Mutating an antibody Fv against competence protein ComFB

The starting design was an antibody Fv that sat across helices of competence protein ComFB and an adjoining loop, with both of its chains making contact.

Target sequence: MLNISNYYERLVIDQLWRLAEQADEPFSQAFQEDVACLALNKLPPCYVRNTIDKGINVNEQQYQEMAGAVDIAVEQAIQQVLRRPREHRND

Starting Fv: VH: QLQLQESGPGLVKPSETLTLTCTVSGGPILSRNSYNVWIRQPPGKGLEWIGHIRYYELTLYNPSLKSRVTVSVDTSKNQFSLKLNSVAATDTALYYCARIESRSRYDEKVIWGQGTLVTVSS VL: QSALTQPASVSGSPGQSITISCTGTSSDVEYVSNRSWYQQHPGKAPELMIYKVDLRASGVSDRFSGSKSGNTASLTISGLQAEDEADYYCSSSNILRVYVFGGGTKLTVL

Predicted complex (target, then binder):
Amino acid sequence: MLNISNYYERLVIDQLWRLAEQADEPFSQAFQEDVACLALNKLPPCYVRNTIDKGINVNEQQYQEMAGAVDIAVEQAIQQVLRRPREHRND
Amino acid sequence: QLQLQESGPGLVKPSETLTLTCTVSGGPILSRNSYNVWIRQPPGKGLEWIGHIRYYELTLYNPSLKSRVTVSVDTSKNQFSLKLNSVAATDTALYYCARIESRSRYDEKVIWGQGTLVTVSS
Amino acid sequence: QSALTQPASVSGSPGQSITISCTGTSSDVEYVSNRSWYQQHPGKAPELMIYKVDLRASGVSDRFSGSKSGNTASLTISGLQAEDEADYYCSSSNILRVYVFGGGTKLTVL
């Protein structure tokens, strides 16, 4: 079993939490998973063995660029999910 | 504390591009908790959302206007702008800029400019 | 027409309560995160009165209240006063702050 993870997964989850704090209704699990998958598929791979070490080695400029890319990818993913009529949506 | 002021031409010829600018004073033009919004109101009619720009310069537009609209920001002047291409008489309206600030689930404010009338006429 | 339906006008006498309705369709309100009400006096910019269905904006009198049942939101004004005479707009927004406004309701105080 390999101890590896995609650093962008944490950033996407954090962005979904930020949006959820401003919403007046909880996000469904299906909505969150659909958005996360679509967003991660728009982001470059960033696999690391230790997300703490990656966070320490990223300077402020690099972090802002990654956070911006995540914010864009998450917004685009939400737009895609919301364009699908509920009765035609694939899970 | 935040104040918004629209500026731009009051008269635009058909098929030309309408450009309006909103100057924001008393706070930063972009923050994670805010949306800079354009809304219009044709004479004697209701409100229509045009679009907005937010942090990271992310934009969204009314689908009925999307092909003709661009909203942008100039952080050095603390301004955001509306461009509406190929205007017609039906674009005659009172144009408002507005700022939505939502710092928490229970803290929402909307600050409006005074509005600027734009007439599309030959 | 807009996706939000409001009556064109309502009227009431001073001291009475009135209610303005705002009905959307299920397809137009999917993932709605905010249902709001705006007051607009002639010649003035709109002013946020109610957001998130029933929360009053800062400085708004407790005579104004909001509620929602199914796809219909309601603004209730109790103790009607002459200065309440204005146009009232409901709005709906999704998680991305895409907005739709109702057609507006003119309130006349008799």

All structures here were predictions, and effects on binding were inferred from scores of the modelled interfaces, not measured. Numbering is sequential along each chain and follows no antibody scheme.

Heavy-chain Arg54 formed salt bridges with target Asp71 and Glu75, while heavy-chain Tyr56 and Leu58 lay along the same helix. Light-chain Ile95 rested against target Leu19, Phe27 and Ile78, and light-chain Leu96 against target Glu75, Ile78 and Gln79.

The first mutant combined heavy-chain Y56H with light-chain Y31R and N34S, and predicted affinity increased. The histidine kept contact with target Gly68 and traded Asp71 for Ile72. The arginine gave up the tyrosine's contacts with target Phe31 and Arg89, but stayed against Leu82 and hydrogen-bonded to its backbone, as a long, flexible donor can. Light-chain position 34 remained peripheral. All three mutations entered the incumbent, the best design so far.

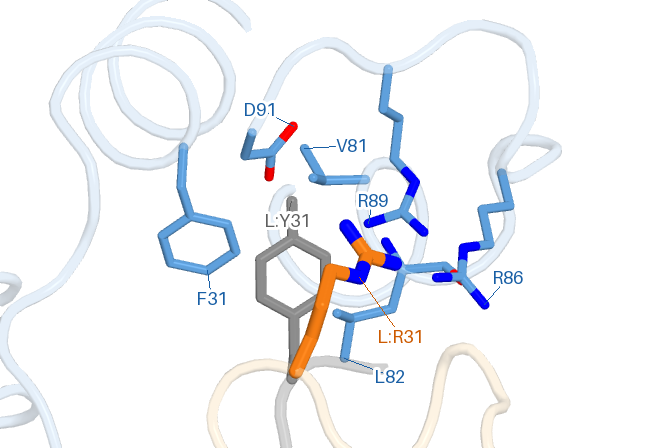
Light-chain Y31R is shown near target Phe31, Leu82 and Arg89, with the old side chain gray, the new one orange and target residues blue. Each close-up shows one of several predicted models, with close polar atoms joined by dashes; only those that persist from model to model count as bonds in the text.

Heavy-chain H56N with light-chain R31V was inferior by the score. Asparagine lost target Ile72 and only grazed Gly68, while valine still touched target Leu82 but had no side-chain donor for its backbone. Either loss could have mattered.

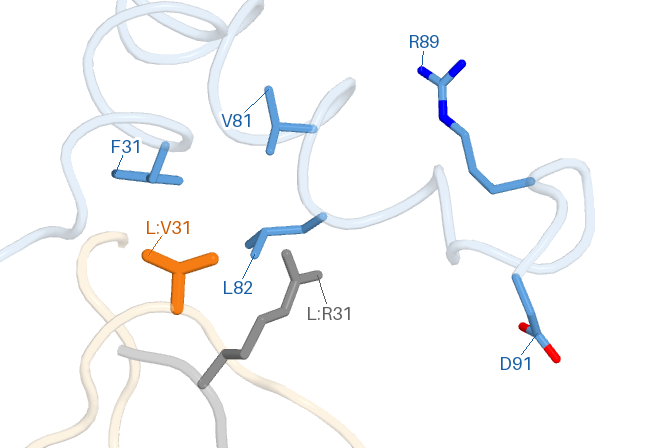
Light-chain R31V is shown near target Phe31, Val81 and Leu82.

Heavy-chain L60Q and K109T with light-chain R35A left predicted affinity about unchanged. Where leucine had leaned on target Gln79, glutamine hydrogen-bonded to it and to Glu75. The other mutated sites had little or no contact. Heavy-chain Arg105 gained a salt bridge to target Asp24, but light-chain Arg31 let go of target Leu82, so gains and losses may have cancelled. The incumbent stayed.

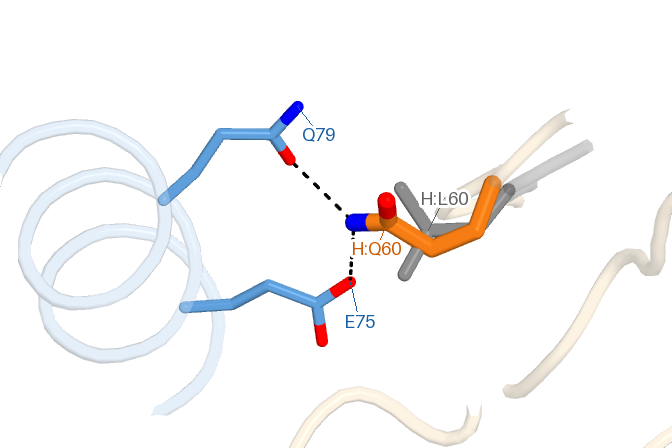
Heavy-chain L60Q is shown with target Glu75 and Gln79.

Heavy-chain N36W and S102Q gave a mutant superior by the score. Serine had hydrogen-bonded to target Gln22; the longer glutamine lay against that residue and reached the backbone of Glu21. Light-chain Ile95 and Arg97 also gained contacts with target Gln22, suggesting a closer fit there, although heavy-chain Arg32 lost its bond to target Gln15. Heavy-chain position 36 had no consistent contact, so any contribution was probably indirect. Both mutations were carried forward.

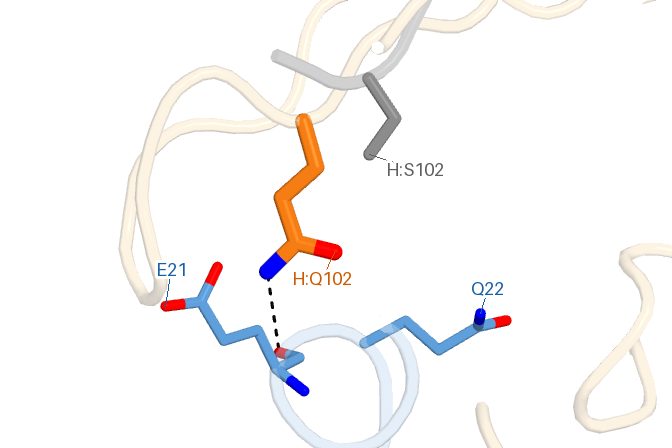
Heavy-chain S102Q is shown with target Glu21 and Gln22.

With heavy-chain N33D and L58I, predicted affinity decreased. Aspartate lost the asparagine's hydrogen bond to target Arg18, despite offering a complementary charge. Isoleucine met target Asp71, Ile72 and Glu75 as leucine had. The lost bond may have counted, as may the loss of the backbone bond from light-chain Ile95 to target Gln22.

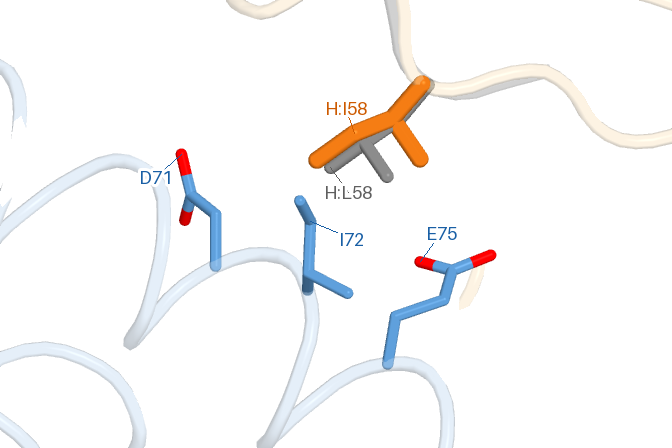
Heavy-chain L58I is shown against target Asp71, Ile72 and Glu75.

The mutant carrying heavy-chain Q102Y and light-chain V29R and R97N was inferior by the score. Tyrosine lost the bond to the backbone of target Glu21, and arginine abandoned the valine's place against target Glu25 and Phe27. Neighbouring light-chain Glu30 also shed contacts. Asparagine replaced packing against target Gln22 with a hydrogen bond, apparently too little compensation.

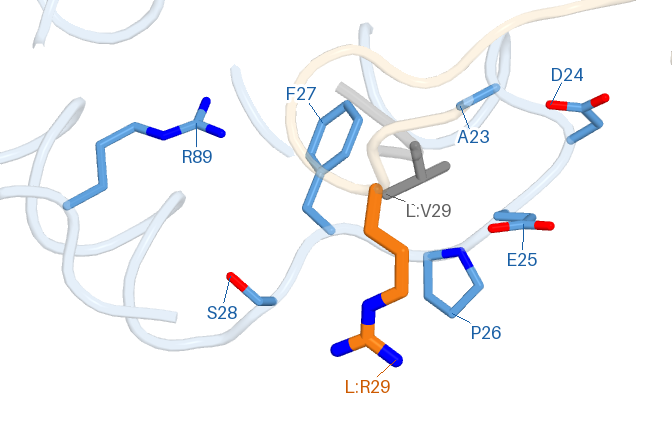
Light-chain V29R is shown beside the target loop from Ala23 to Ser28.

Light-chain E30G and R97I decreased predicted affinity sharply. The complex could not be placed reliably, leaving only the old contacts as a guide. The glutamate had hydrogen-bonded to target Ser28 and lain against Phe27 and Phe31, while the arginine had touched target Gln22. Glycine removed that glutamate side chain and may also have loosened the binder's loop.

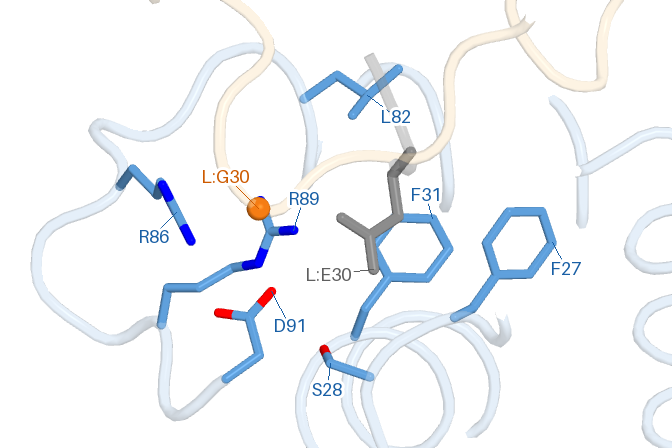
Light-chain E30G, overlaid on the earlier pose, is shown near target Phe27, Ser28 and Phe31.

Light-chain D28W with V29Y proved far inferior by the score. Tryptophan exchanged the aspartate's salt bridges to target Arg86 and Arg89 for packing around Phe31, Val81 and Leu82. Tyrosine left target Glu25 and Phe27 for the backbone of Leu82 and Arg83. The bulky rings seemed to shift the pose, and the new contacts did not make up for the old.

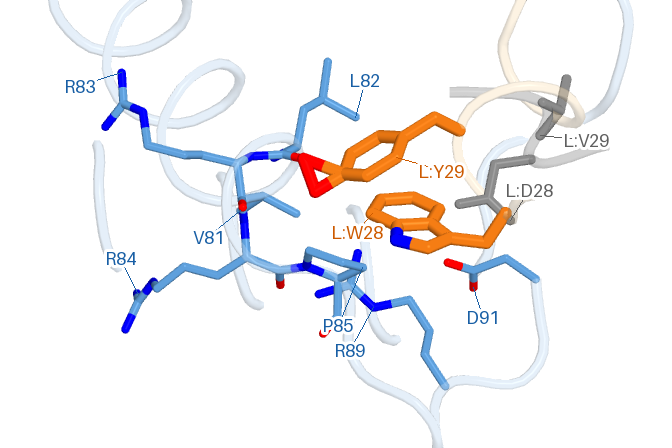
Light-chain D28W and V29Y are shown near target Val81, Leu82 and Arg83, with the old binder overlaid on the new pose.

After light-chain S33R and N94H, predicted affinity decreased greatly, and no dependable pose emerged. Serine had nestled against target Ala23, pairing backbone to backbone with Asp24, whereas asparagine had only brushed target Gln22 and Leu82. Arginine may have been too large for so close an approach.

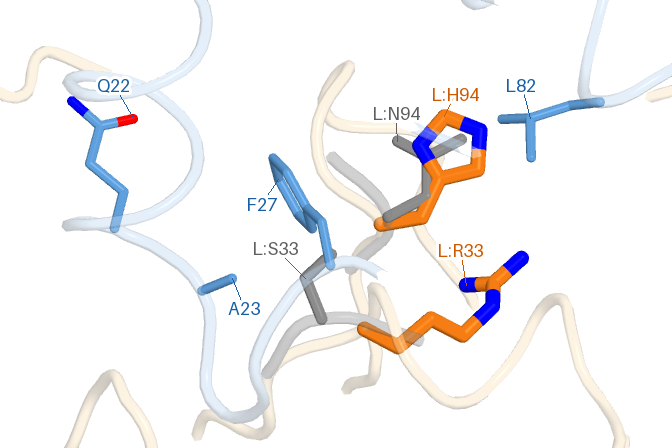
Light-chain S33R and N94H are shown with target Gln22, Ala23, Phe27 and Leu82.

Heavy-chain L58V and light-chain K52R made a mutant far inferior by the score. The shorter valine scarcely reached target Asp71, Ile72 and Glu75. Arginine stayed against target Gln22 but moved the lysine's backbone bond from Glu21 to Ala23. Both mutations preserved chemical class, which suggested that length and shape mattered.

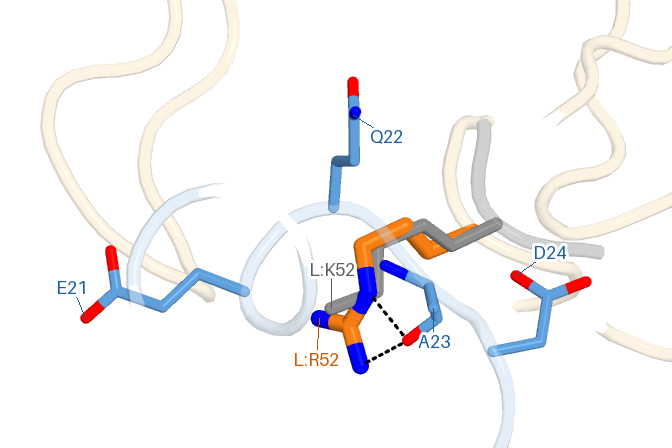
Light-chain K52R is shown beside target Glu21 through Asp24.

Pairing heavy-chain R32L with light-chain D28L decreased predicted affinity steeply. The arginine's contacts had been faint, and its replacement made no consistent ones. The light-chain leucine could not reproduce the aspartate's salt bridges to target Arg86 and Arg89, and light-chain Val29 slipped off target Glu25 and Phe27. Losing the acid seemed the likelier cause.

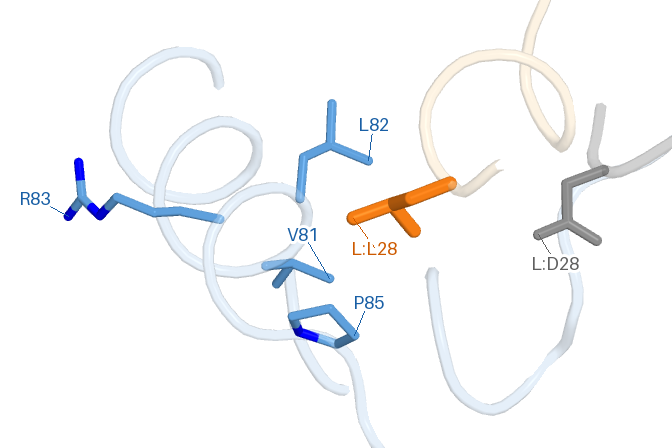
Light-chain D28L is shown near target Val81, Leu82 and Arg83, with the old binder overlaid on the new pose.

Heavy-chain Y55S with E57G was superior by the score. Serine gave up the tyrosine's hydrogen bond to target Gln64 and only skimmed Asp71, while neither glutamate nor glycine held a steady contact. Heavy-chain Arg32 regained its bond to target Gln15, but the contacts at the mutated sites did not explain the gain. This mutant became the incumbent.

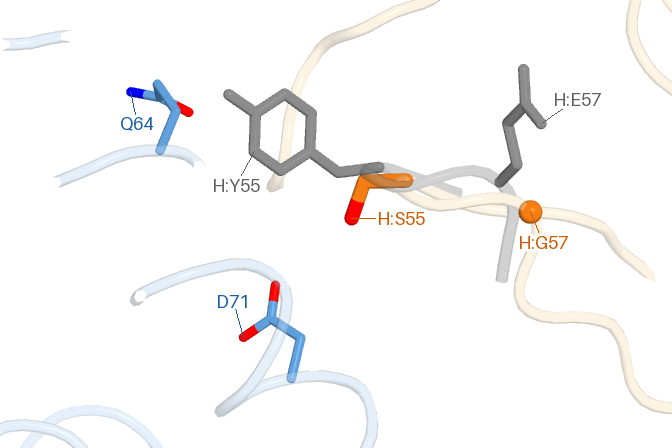
Heavy-chain Y55S and E57G are shown with target Gln64 and Asp71.

Heavy-chain S104R with light-chain S33R and L96V brought a large decrease in predicted affinity and no trustworthy pose. The heavy-chain serine had hardly met target Glu21, whereas the leucine had rested on target Glu75 and Ile78. Shortening it might have cost packing, and the recurrence of S33R again suggested crowding near target Ala23.

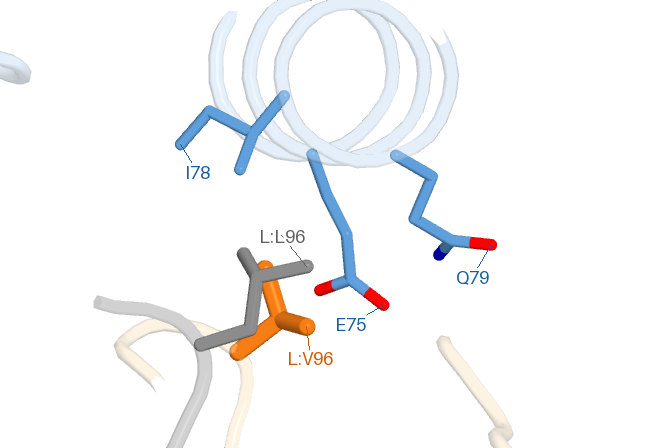
Light-chain L96V is shown with target Glu75, Ile78 and Gln79.

Heavy-chain H56Y and Q102S restored two starting residues, and the mutant was far inferior by the score. Tyrosine gained a bond to target Gln64 but lost Ile72; serine held target Gln22 but lost Glu21. Light-chain Val29 and Glu30 both left target Phe27, suggesting that the disturbance spread across the interface.

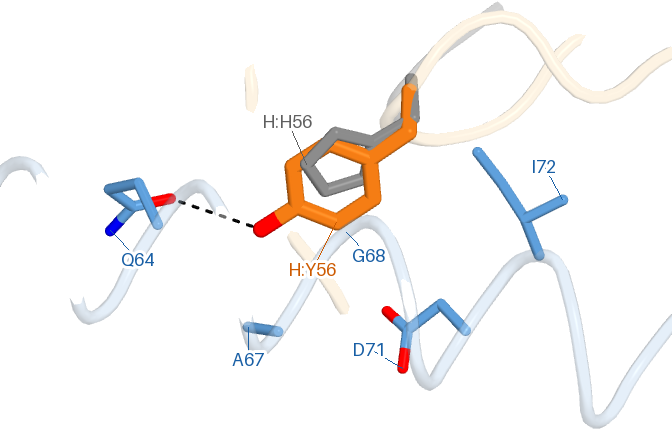
Heavy-chain H56Y is shown with target Gln64, Gly68, Asp71 and Ile72.

With light-chain V29G, E30G and D54S, predicted affinity decreased greatly. The glycines surrendered the contacts with target Glu25, Phe27, Ser28 and Phe31, and light-chain Lys68 lost its salt bridge to target Glu25. Light-chain position 54 had no stable contact before or after, so the glycines were the more plausible cause.

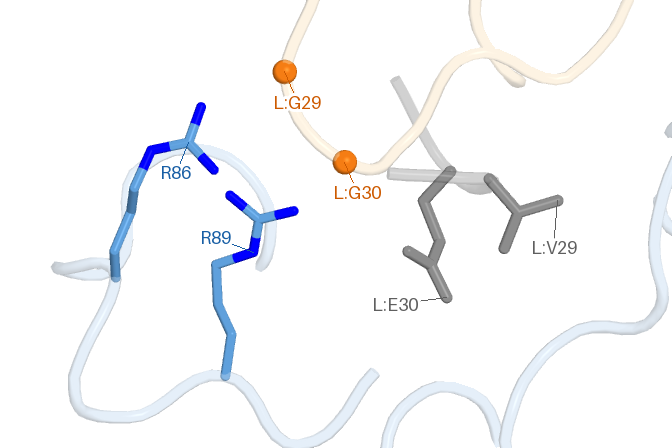
Light-chain V29G and E30G are shown near target Arg86 and Arg89, with the old binder overlaid on the new pose.

The best design overall carried heavy-chain N36W, Y55S, Y56H, E57G and S102Q, and light-chain Y31R and N34S. It was far superior to the start by the score, with an interface predicted at moderate confidence.

Final Fv: VH: QLQLQESGPGLVKPSETLTLTCTVSGGPILSRNSYWVWIRQPPGKGLEWIGHIRSHGLTLYNPSLKSRVTVSVDTSKNQFSLKLNSVAATDTALYYCARIEQRSRYDEKVIWGQGTLVTVSS VL: QSALTQPASVSGSPGQSITISCTGTSSDVERVSSRSWYQQHPGKAPELMIYKVDLRASGVSDRFSGSKSGNTASLTISGLQAEDEADYYCSSSNILRVYVFGGGTKLTVL

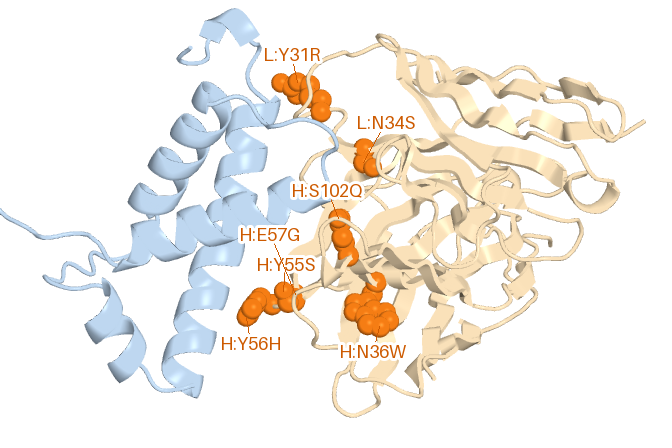
The final complex is shown with the target pale blue, the binder pale orange and side chains that differ from the start as orange spheres.

Because mutations always came together, preferences at single positions remained inferences. In the light chain, the predictions favored acidic Asp28 facing target Arg86, compact Val29 and hydrogen-bonding Glu30 along target Glu25 to Ser28, and small Ser33 beside target Ala23. They also favored long donors reaching the target's backbone: light-chain Arg31 at target Leu82, and light-chain Lys52 and heavy-chain Gln102 at target Glu21. Light-chain Ile95 and Leu96 supplied hydrophobic packing around target Ile78, heavy-chain His56 and Leu58 fitted against target Ile72, and heavy-chain Arg32 and Arg54 paired with target Asp71 and Glu75. The predictions weighed against removing the light-chain acids at 28 and 30, adding bulk at light-chain 29 or 33, and shortening the leucines at heavy-chain 58 and light-chain 96.